The target is subunit IIA of a PTS sugar transporter from an Aerophobetes bacterium. Its site combines a helical face, mixing hydrophobic and charged side chains, with neighbouring loops and strands.

Target sequence: MVRFSEILGKDCINLNLKSKKKKDTIRELVDLIYKAGKIKDPQKVEKELIEREKIGTTGIGGGIAVPHIMTKEISGTVMAFGRKKEGLDFDAIDGEPVKLIFLLIGPKGEEATHLRLLCRLSRFLHDTQFKKALTEAKREEDVIEAFKKKEEEEG

Starting binder, 74 residues: QKSKKSEEKEKKREEIKKRNQKKLKKLEERAVKQLESGSAKDAEKLYDRSADMILEILKKGIKAEKKEEKKLKQ

Co-folded model of the target and the binder:
């Protein structure tokens, strides 16, 4: 089973996002995974994510957004995490700023793996202590440890 | 000493979390089984529908949590 702590590296964590709006935030996170060597065509990945957001926002409320796609642009699951403590405008369904953004990109043909990860992330996001740990993280390693702790608790 | 009303609110939040955890587990089991046993031609549509259902469960859990939190502060 694929673990978040194995796919989410420090180079794909940004604890101080600078963007104030949805499209710029998506670009900022896509640039992060591009610089980490996870994708080759950041403009196409960004476009696909924006098109997915047009179908319905992934700003699900409570300061959380989960932008996600299945794409031909990658051969393995790619994840990024971004935080903006001040909040940003991600067109969330509750009209509130988003502070925690989980980008999850899966390769076409691995739909089952990607769906498992989305289910697991959604279960983790029901846990107030998990969300608090991400909000209070001081270093990228703290984020990875929070995921590892939750994965160990689920066994 | 916490009030009985505060304890009832906490119990209700835990019930919502447990119910949504169960829904997500069942959804995962069903959808993944279909994806692994089915043809690739329908896999993208099944993924899209399942992902939307997962996010809907999460949205409802967050909304319920905010509603209970708001009542507690008032």
């Amino acid at each position: 089973m694929v673990r978040f702590s194995e796919i989410l590296g420090k180079d794909c964590i940004n604890l101080n996002l600078k963007s104030k709006k949805k499209k710029d935030t998506i670009r900022e996170l896509v640039d992060l995974i591009y610089k980490a060597g996870k994708i080759k065509d950041p403009q196409k990945v960004e476009k696909e994510l924006i098109e997915r957001e047009k179908i319905g926002t992934t700003g699900i409320g409570g300061g959380i957004a989960v932008p996600h796609i299945m794409t031909k642009e990658i051969s393995g699951t790619v994840m990024a995490f971004g935080r903006k403590k001040e909040g940003l405008d991600f067109d969330a369904i509750d009209g509130e700023p988003v502070k925690l953004i989980f980008l999850l990109i899966g390769p076409k043909g691995e739909e089952a793996t990607h769906l498992r990860l989305l289910c697991r992330l959604s279960r983790f996001l029901h846990d107030t202590q998990f969300k608090k740990a991400l909000t209070e993280a001081k270093r990228e390693e703290d984020v990875i440890e929070a995921f590892k702790k939750k994965e160990e608790e689920e066994g | 000493q916490k009030s009985k009303k505060s304890e009832e609110k906490e119990k209700k939040r835990e019930e919502i979390k447990k119910r949504n955890q169960k829904k997500l587990k069942k959804l995962e089991e069903r959808a993944v089984k279909q994806l692994e046993s089915g043809s690739a031609k329908d896999a993208e549509k099944l993924y899209d529908r399942s992902a939307d259902m997962i996010l809907e469960i999460l949205k409802k859990g967050i909304k319920a949590e905010k509603k209970e939190e708001k009542k507690l502060k008032q």

All structures and binding outcomes here were computed, with no measurements behind them. The binder met the site with two helices, the first running along target Arg116, Arg123 and His126, the second across target Leu115, Leu118 and Ile60. Each variant was compared with its parent, the best design up to that point.

## Variant 1

For Leu24Ile, Glu36Gln, Leu58Met and Ile62Leu, predicted affinity showed a steep decline from the parent. Ile24 moved from target Ser122 and Arg123 to Cys119, and neutral Gln36 gave up the salt bridge to target Arg116. Met58 and Leu62 kept their partners, but hydrogen bonds to target His126 and Thr128 disappeared elsewhere.

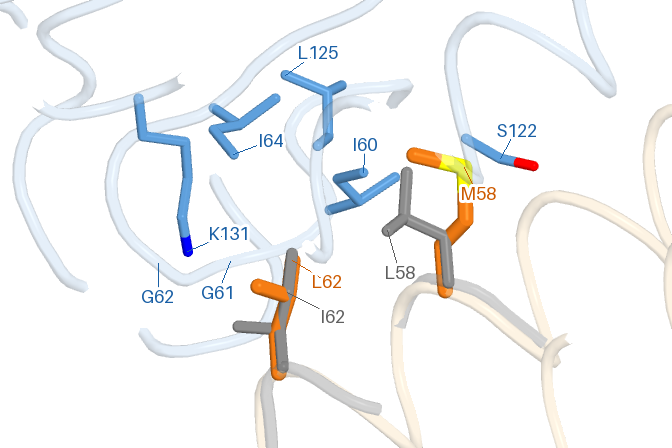
Leu58Met and Ile62Leu near target Ile60, Gly61, Ser122 and Leu125, with old side chains gray, new ones orange and target residues blue. Only one of the repeated predictions is pictured each time, with dashes for its possible hydrogen bonds; the text counts only contacts that most of the models share.

## Variant 2

With Glu28His and Leu58Met, modelled affinity was severely compromised. His28 lost the salt bridge to target Arg123, while Met58 added target Leu121 to its neighbours. Binder Asn20 and Gln21 lost their hydrogen bonds, suggesting that the first helix had shifted.

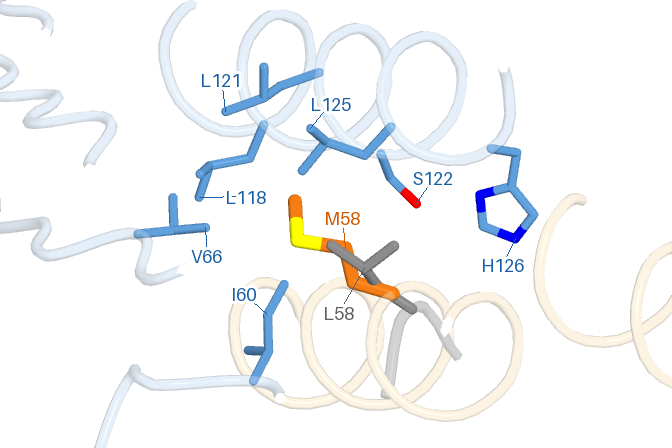
Leu58Met among target Ile60, Leu121, Ser122 and Leu125.

## Variant 3

Asn20Gln with Ile62Val was predicted to be a wash. Gln20 touched target His126 without the hydrogen bond, and the shorter Val62 reached target Gly61 but no longer Ile60. Binder Glu65 lost its polar links, while Lys59 gained a hydrogen bond to the backbone of target Thr57, perhaps compensating.

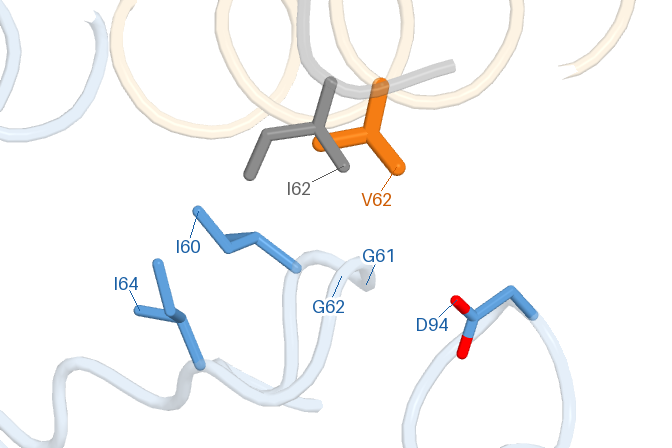
Ile62Val beside target Ile60 and Gly61.

## Variant 4

The variant carrying Gln21Leu, Glu28Arg, Glu44Thr and Lys66Leu was about unchanged in computed binding. Leu21 traded a backbone hydrogen bond for contact with target His126, and salt bridges to target Arg123, Lys108 and Asp94 vanished. Arg28 even put a like charge beside target Arg123, though it still lay against Arg116 and Cys119. These charge pairs appeared dispensable, as exposed ones often are.

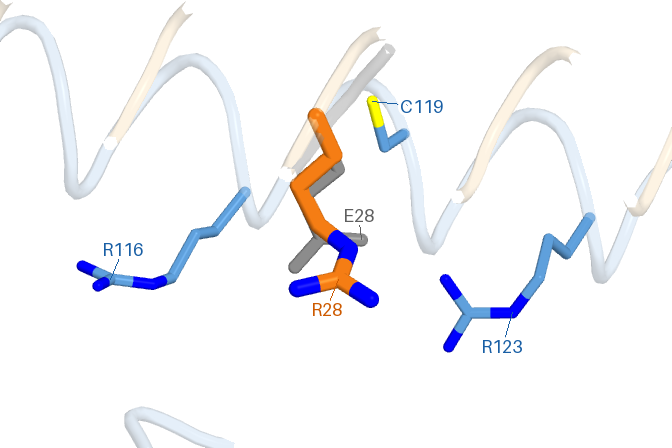
Glu28Arg beside target Arg116, Cys119 and Arg123.

## Variant 5

With Lys25Tyr, Glu36Asn, Asp52Ser and Ile62Leu applied, predicted binding was enhanced, and this became the parent. Lys25 had merely rested against target Arg123, whereas Tyr25 also hydrogen-bonded to it and to target Glu154. Leu62 kept target Ile60 and exchanged Gly61 for Ile64 and Lys131. These contacts plausibly outweighed the salt bridges to target Arg116 and Arg52 that Asn36 and Ser52 gave up, although no swap was tested alone.

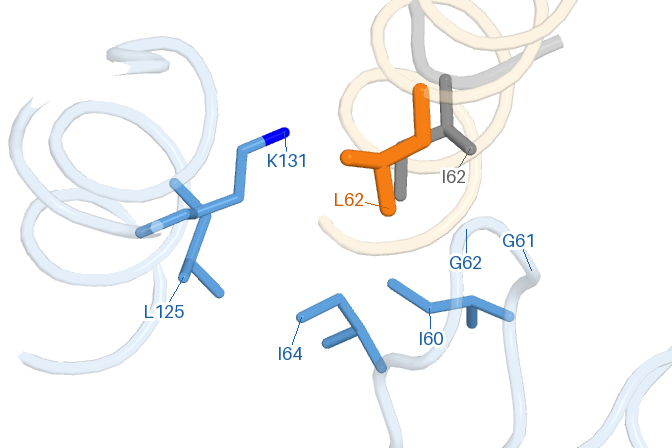
Ile62Leu among target Ile60, Ile64 and Lys131.

## Variant 6

Following Glu44Ala, Ile54Val, Leu58Phe and Glu65Asp, the binder was expected to bind far less tightly. Ala44 lost only a marginal contact, and Val54 kept target Leu118 and Cys119. The bulkier Phe58 left target Ser122 for Ile64 and His126, and binder Lys59 and Leu62 lost target Ile60, possibly through crowding. The shorter Asp65 reached neither target Thr128 nor Lys131.

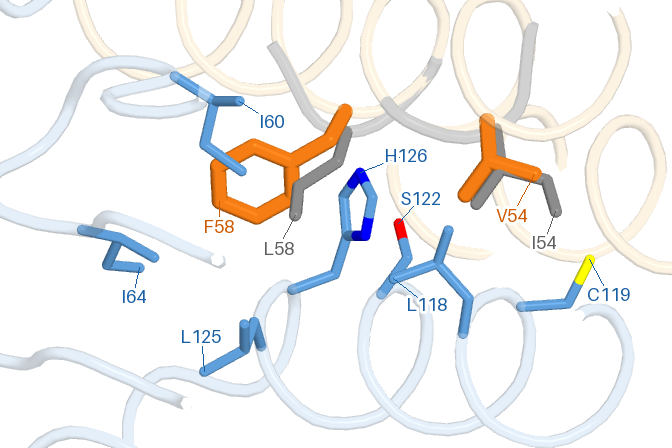
Leu58Phe and Ile54Val near target Ile60, Leu118, Cys119 and Leu125.

## Variant 7

For Asn20His and Ile54Val, predicted affinity showed an improvement over the parent, and both swaps were carried forward. His20 lay against target His126 without Asn20's hydrogen bond, and Val54 kept target Leu118 and Cys119. Elsewhere, binder Lys17 gained a salt bridge to target Asp127 and Leu58 reached target His126, while Lys66 lost its salt bridges. The gain may have come from a small reseating of the helices.

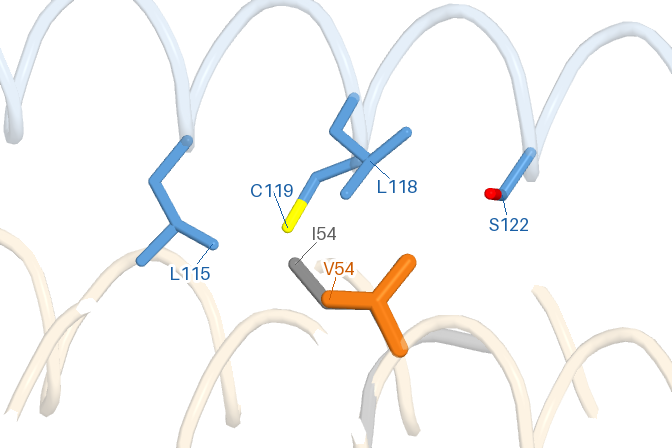
Ile54Val beside target Leu118 and Cys119.

## Variant 8

With His20Gln, Tyr47Trp, Leu58His and Lys59Phe, modelled affinity was badly compromised. The binder could not be placed reliably, leaving no new contacts to read. Tryptophan may have overfilled Tyr47's place among target Met70, Glu111, His114 and Leu115, while histidine brought polarity to Leu58's largely hydrophobic seat.

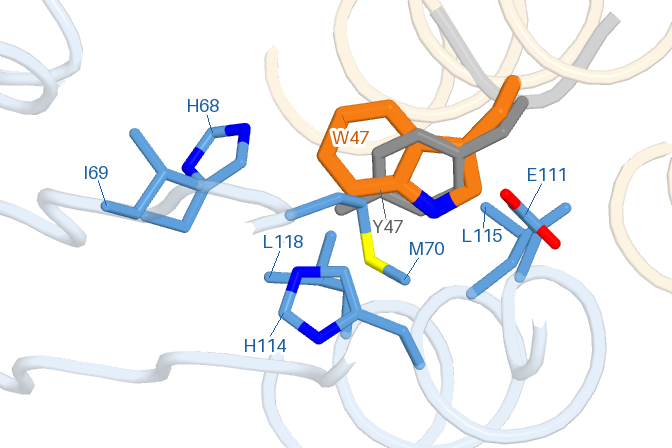
Tyr47Trp near target Met70, Glu111, His114 and Leu115.

## Variant 9

Tyr25Asn, Val54Ala, Leu55Asn and Leu62Arg together were predicted to be a major setback. No dependable binding mode emerged. The swaps removed the tyrosine ring and stripped hydrophobic cover from target Leu118, Ile60, Val66 and Ile64, which probably left the second helix little to grip with.

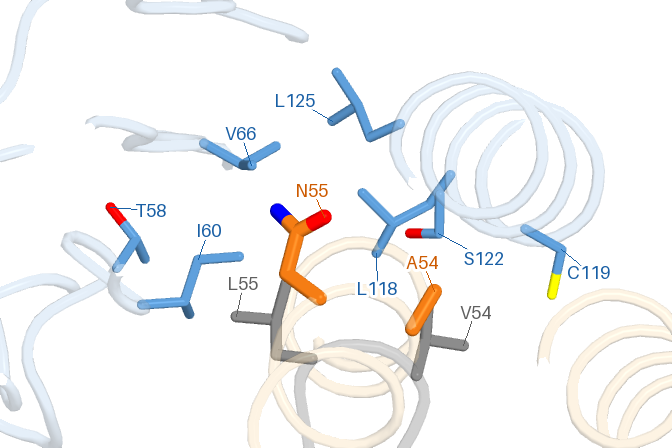
Leu55Asn and Val54Ala laid onto the parent's pose, near target Ile60, Val66, Leu118 and Cys119.

## Variant 10

In computed binding, the Lys17Gly and Lys66Arg variant was essentially unchanged. Gly17 lost the salt bridge to target Asp127, while Arg66 formed one with target Asp94 and touched Gly62. Either the changes offset each other or neither end of the interface mattered much.

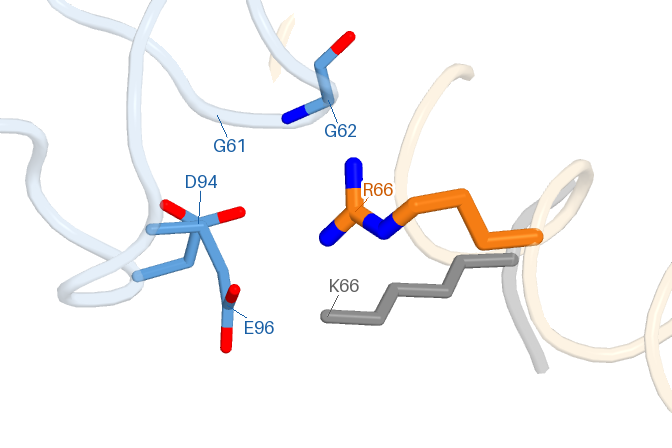
Lys66Arg near target Gly62, Asp94 and Glu96.

## Variant 11

With Ile57Ala and Leu58Met applied, predicted binding was greatly reduced. Ile57 had only grazed target His126, and Met58 kept all of leucine's partners, although binder Lys17 lost target His126 and Asp127. These contacts hardly explained the drop. Flexible methionine may have fitted less snugly, or Ile57 may have supported the binder's own fold.

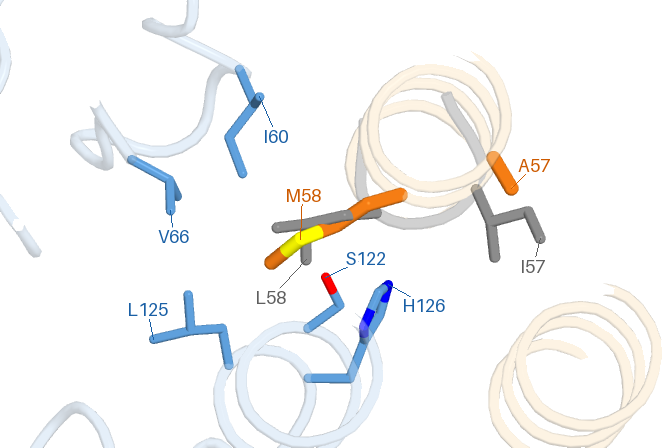
Leu58Met and Ile57Ala near target Ile60, Ser122, Leu125 and His126.

## Variant 12

Following Leu35Ile, Tyr47Gln, Ser50Asp and Leu55Arg, the binder was expected to bind much less tightly. Its position on the target became uncertain. The parent's Leu35, Tyr47 and Ser50 had all touched target Leu115, and Leu55 had covered target Ile60 and Val66. Removing the ring and adding charges probably suited these nonpolar surfaces poorly.

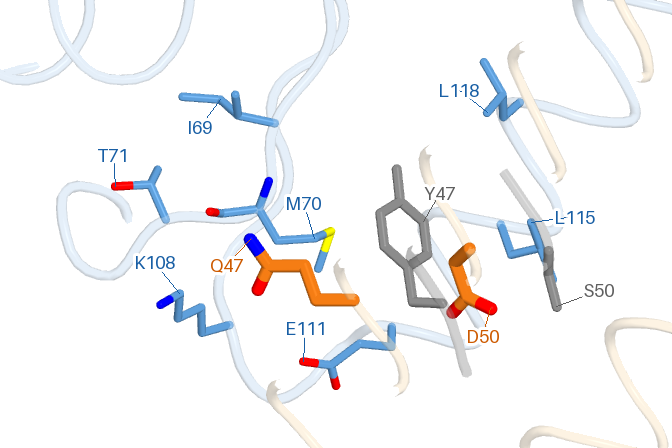
Tyr47Gln and Ser50Asp laid onto the parent's pose, near target Met70, Glu111 and Leu115.

## Variant 13

For Ile16Asn and Gln21Asn, predicted affinity showed no real departure from the parent. Binder position 16 stayed off the interface. Asn21 preserved the hydrogen bond to the backbone of target Arg123 and added one to His126, with no evident benefit.

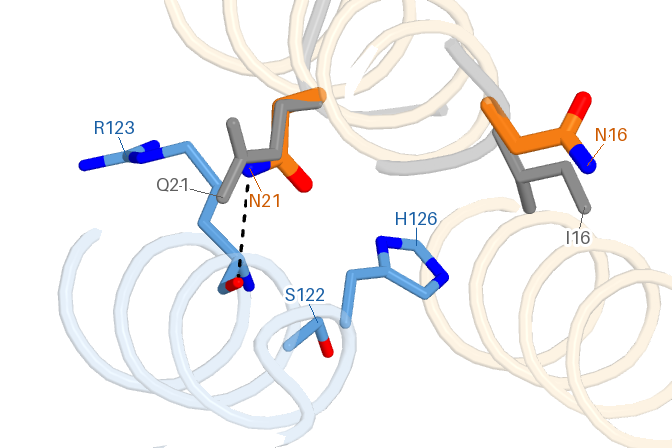
Gln21Asn and Ile16Asn, with target Ser122, Arg123 and His126.

## Variant 14

With Glu28Tyr and Tyr47Met, modelled affinity was heavily compromised. No trustworthy complex was obtained. Methionine could supply neither the ring nor the hydroxyl that Tyr47 had presented to target His114, and Tyr28 may have been awkward beside target Arg116 and Cys119.

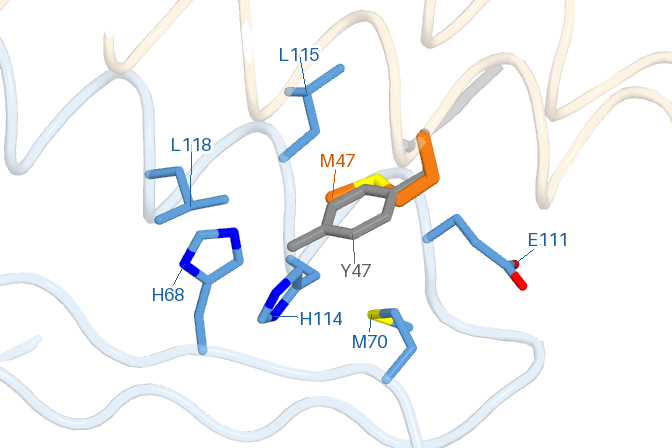
Tyr47Met near target Met70, His114 and Leu115.

## Variant 15

Arg13Gly, Glu28Val, Leu55Val and Lys66His together were predicted to be a large setback. Binder positions 13 and 66 lost only glancing contacts, and Val28 traded the target Arg123 salt bridge for contact with Leu115. Val55 scarcely reached target Ile60, Val66 and His68, a plausible cause. Glycine and valine may also have weakened the helices.

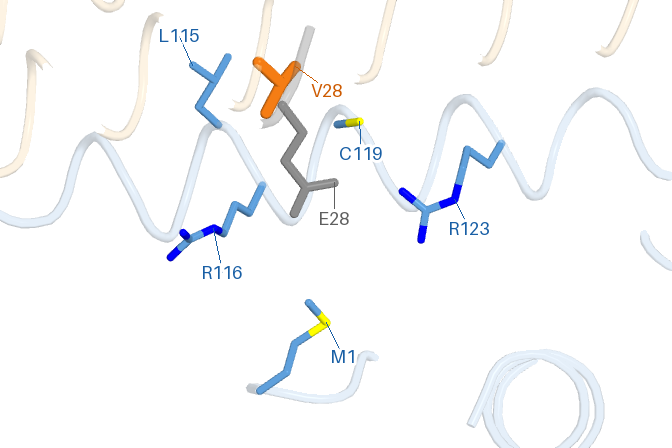
Glu28Val near target Leu115, Arg116, Cys119 and Arg123.

## Variant 16

The variant with Gln21Met, Leu35Phe, Ile57Met and Glu65Gln was strongly impaired in computed binding. Met21 lost the backbone hydrogen bond to target Arg123, while Phe35 and Met57 kept their neighbours. Gln65 replaced its salt bridge with hydrogen bonds to target Lys131 and the backbone of Leu125 and His126. Binder Lys17 lost target Asp127, but the contacts offered no clear explanation.

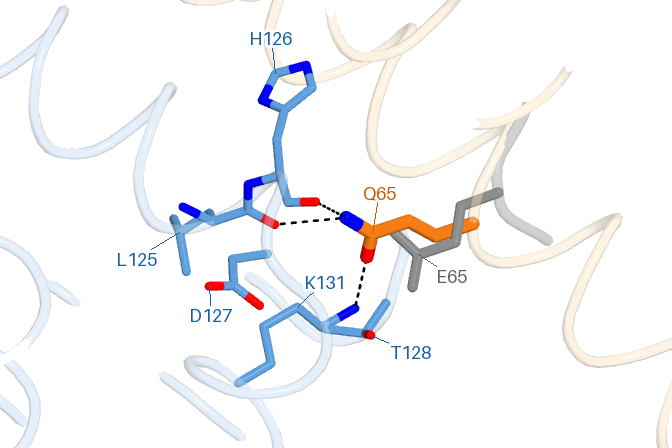
Glu65Gln near target Leu125, His126, Thr128 and Lys131.

## Variant 17

With Val32Tyr and Leu58Arg applied, predicted binding was sharply reduced. The model found no convincing placement. Arginine probably paid heavily for bringing charge between target Ile60 and Leu125, and Tyr32 may have crowded target Arg116, where valine had rested.

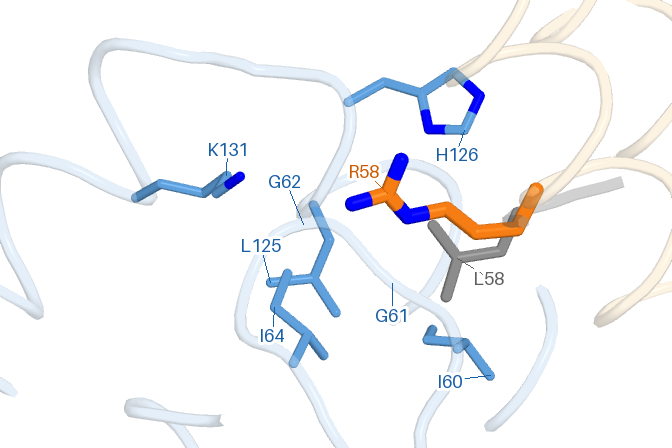
Leu58Arg near target Ile60, Leu125 and His126.

## What the target wants

The best design was variant 7, whose interface was predicted with confidence. It differed from the start by Asn20His, Lys25Tyr, Glu36Asn, Asp52Ser, Ile54Val and Ile62Leu.

Final sequence: QKSKKSEEKEKKREEIKKRHQKKLYKLEERAVKQLNSGSAKDAEKLYDRSASMVLEILKKGLKAEKKEEKKLKQ

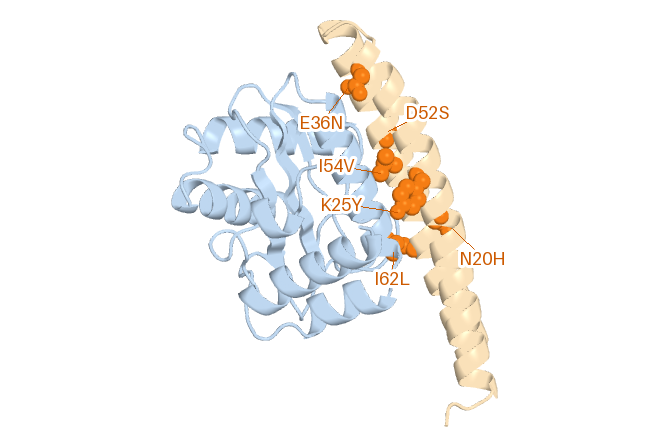
The final complex, with the target pale blue, the binder pale orange and side chains that differ from the start as orange spheres.

The predictions favored a closely fitted, mostly hydrophobic second helix. On the binder, that meant Tyr47 against target Met70, His114 and Leu115, valine or isoleucine at 54 against target Leu118 and Cys119, Leu55 over target Ile60 and Val66, and Leu58 between target Ile60 and Leu125. Every variant that replaced Tyr47, Leu55 or Leu58 fared far worse, though always with other swaps present.

On the first helix, the favored design had His20 beside target His126, Leu24 and Tyr25 at target Arg123, and Leu35 near target Leu115. Binder position 28 accepted the long, charged glutamate or arginine, whereas rings and valine appeared only in much poorer variants. Retaining binder Ile57 and Glu65 also looked prudent, while positions 17, 21, 36, 44, 52 and 66 tolerated change in some combinations.

Overall, the predictions favored preserving the central fit over adding peripheral salt bridges, and avoiding charge, extra bulk or shortened side chains at binder positions 47, 55 and 58.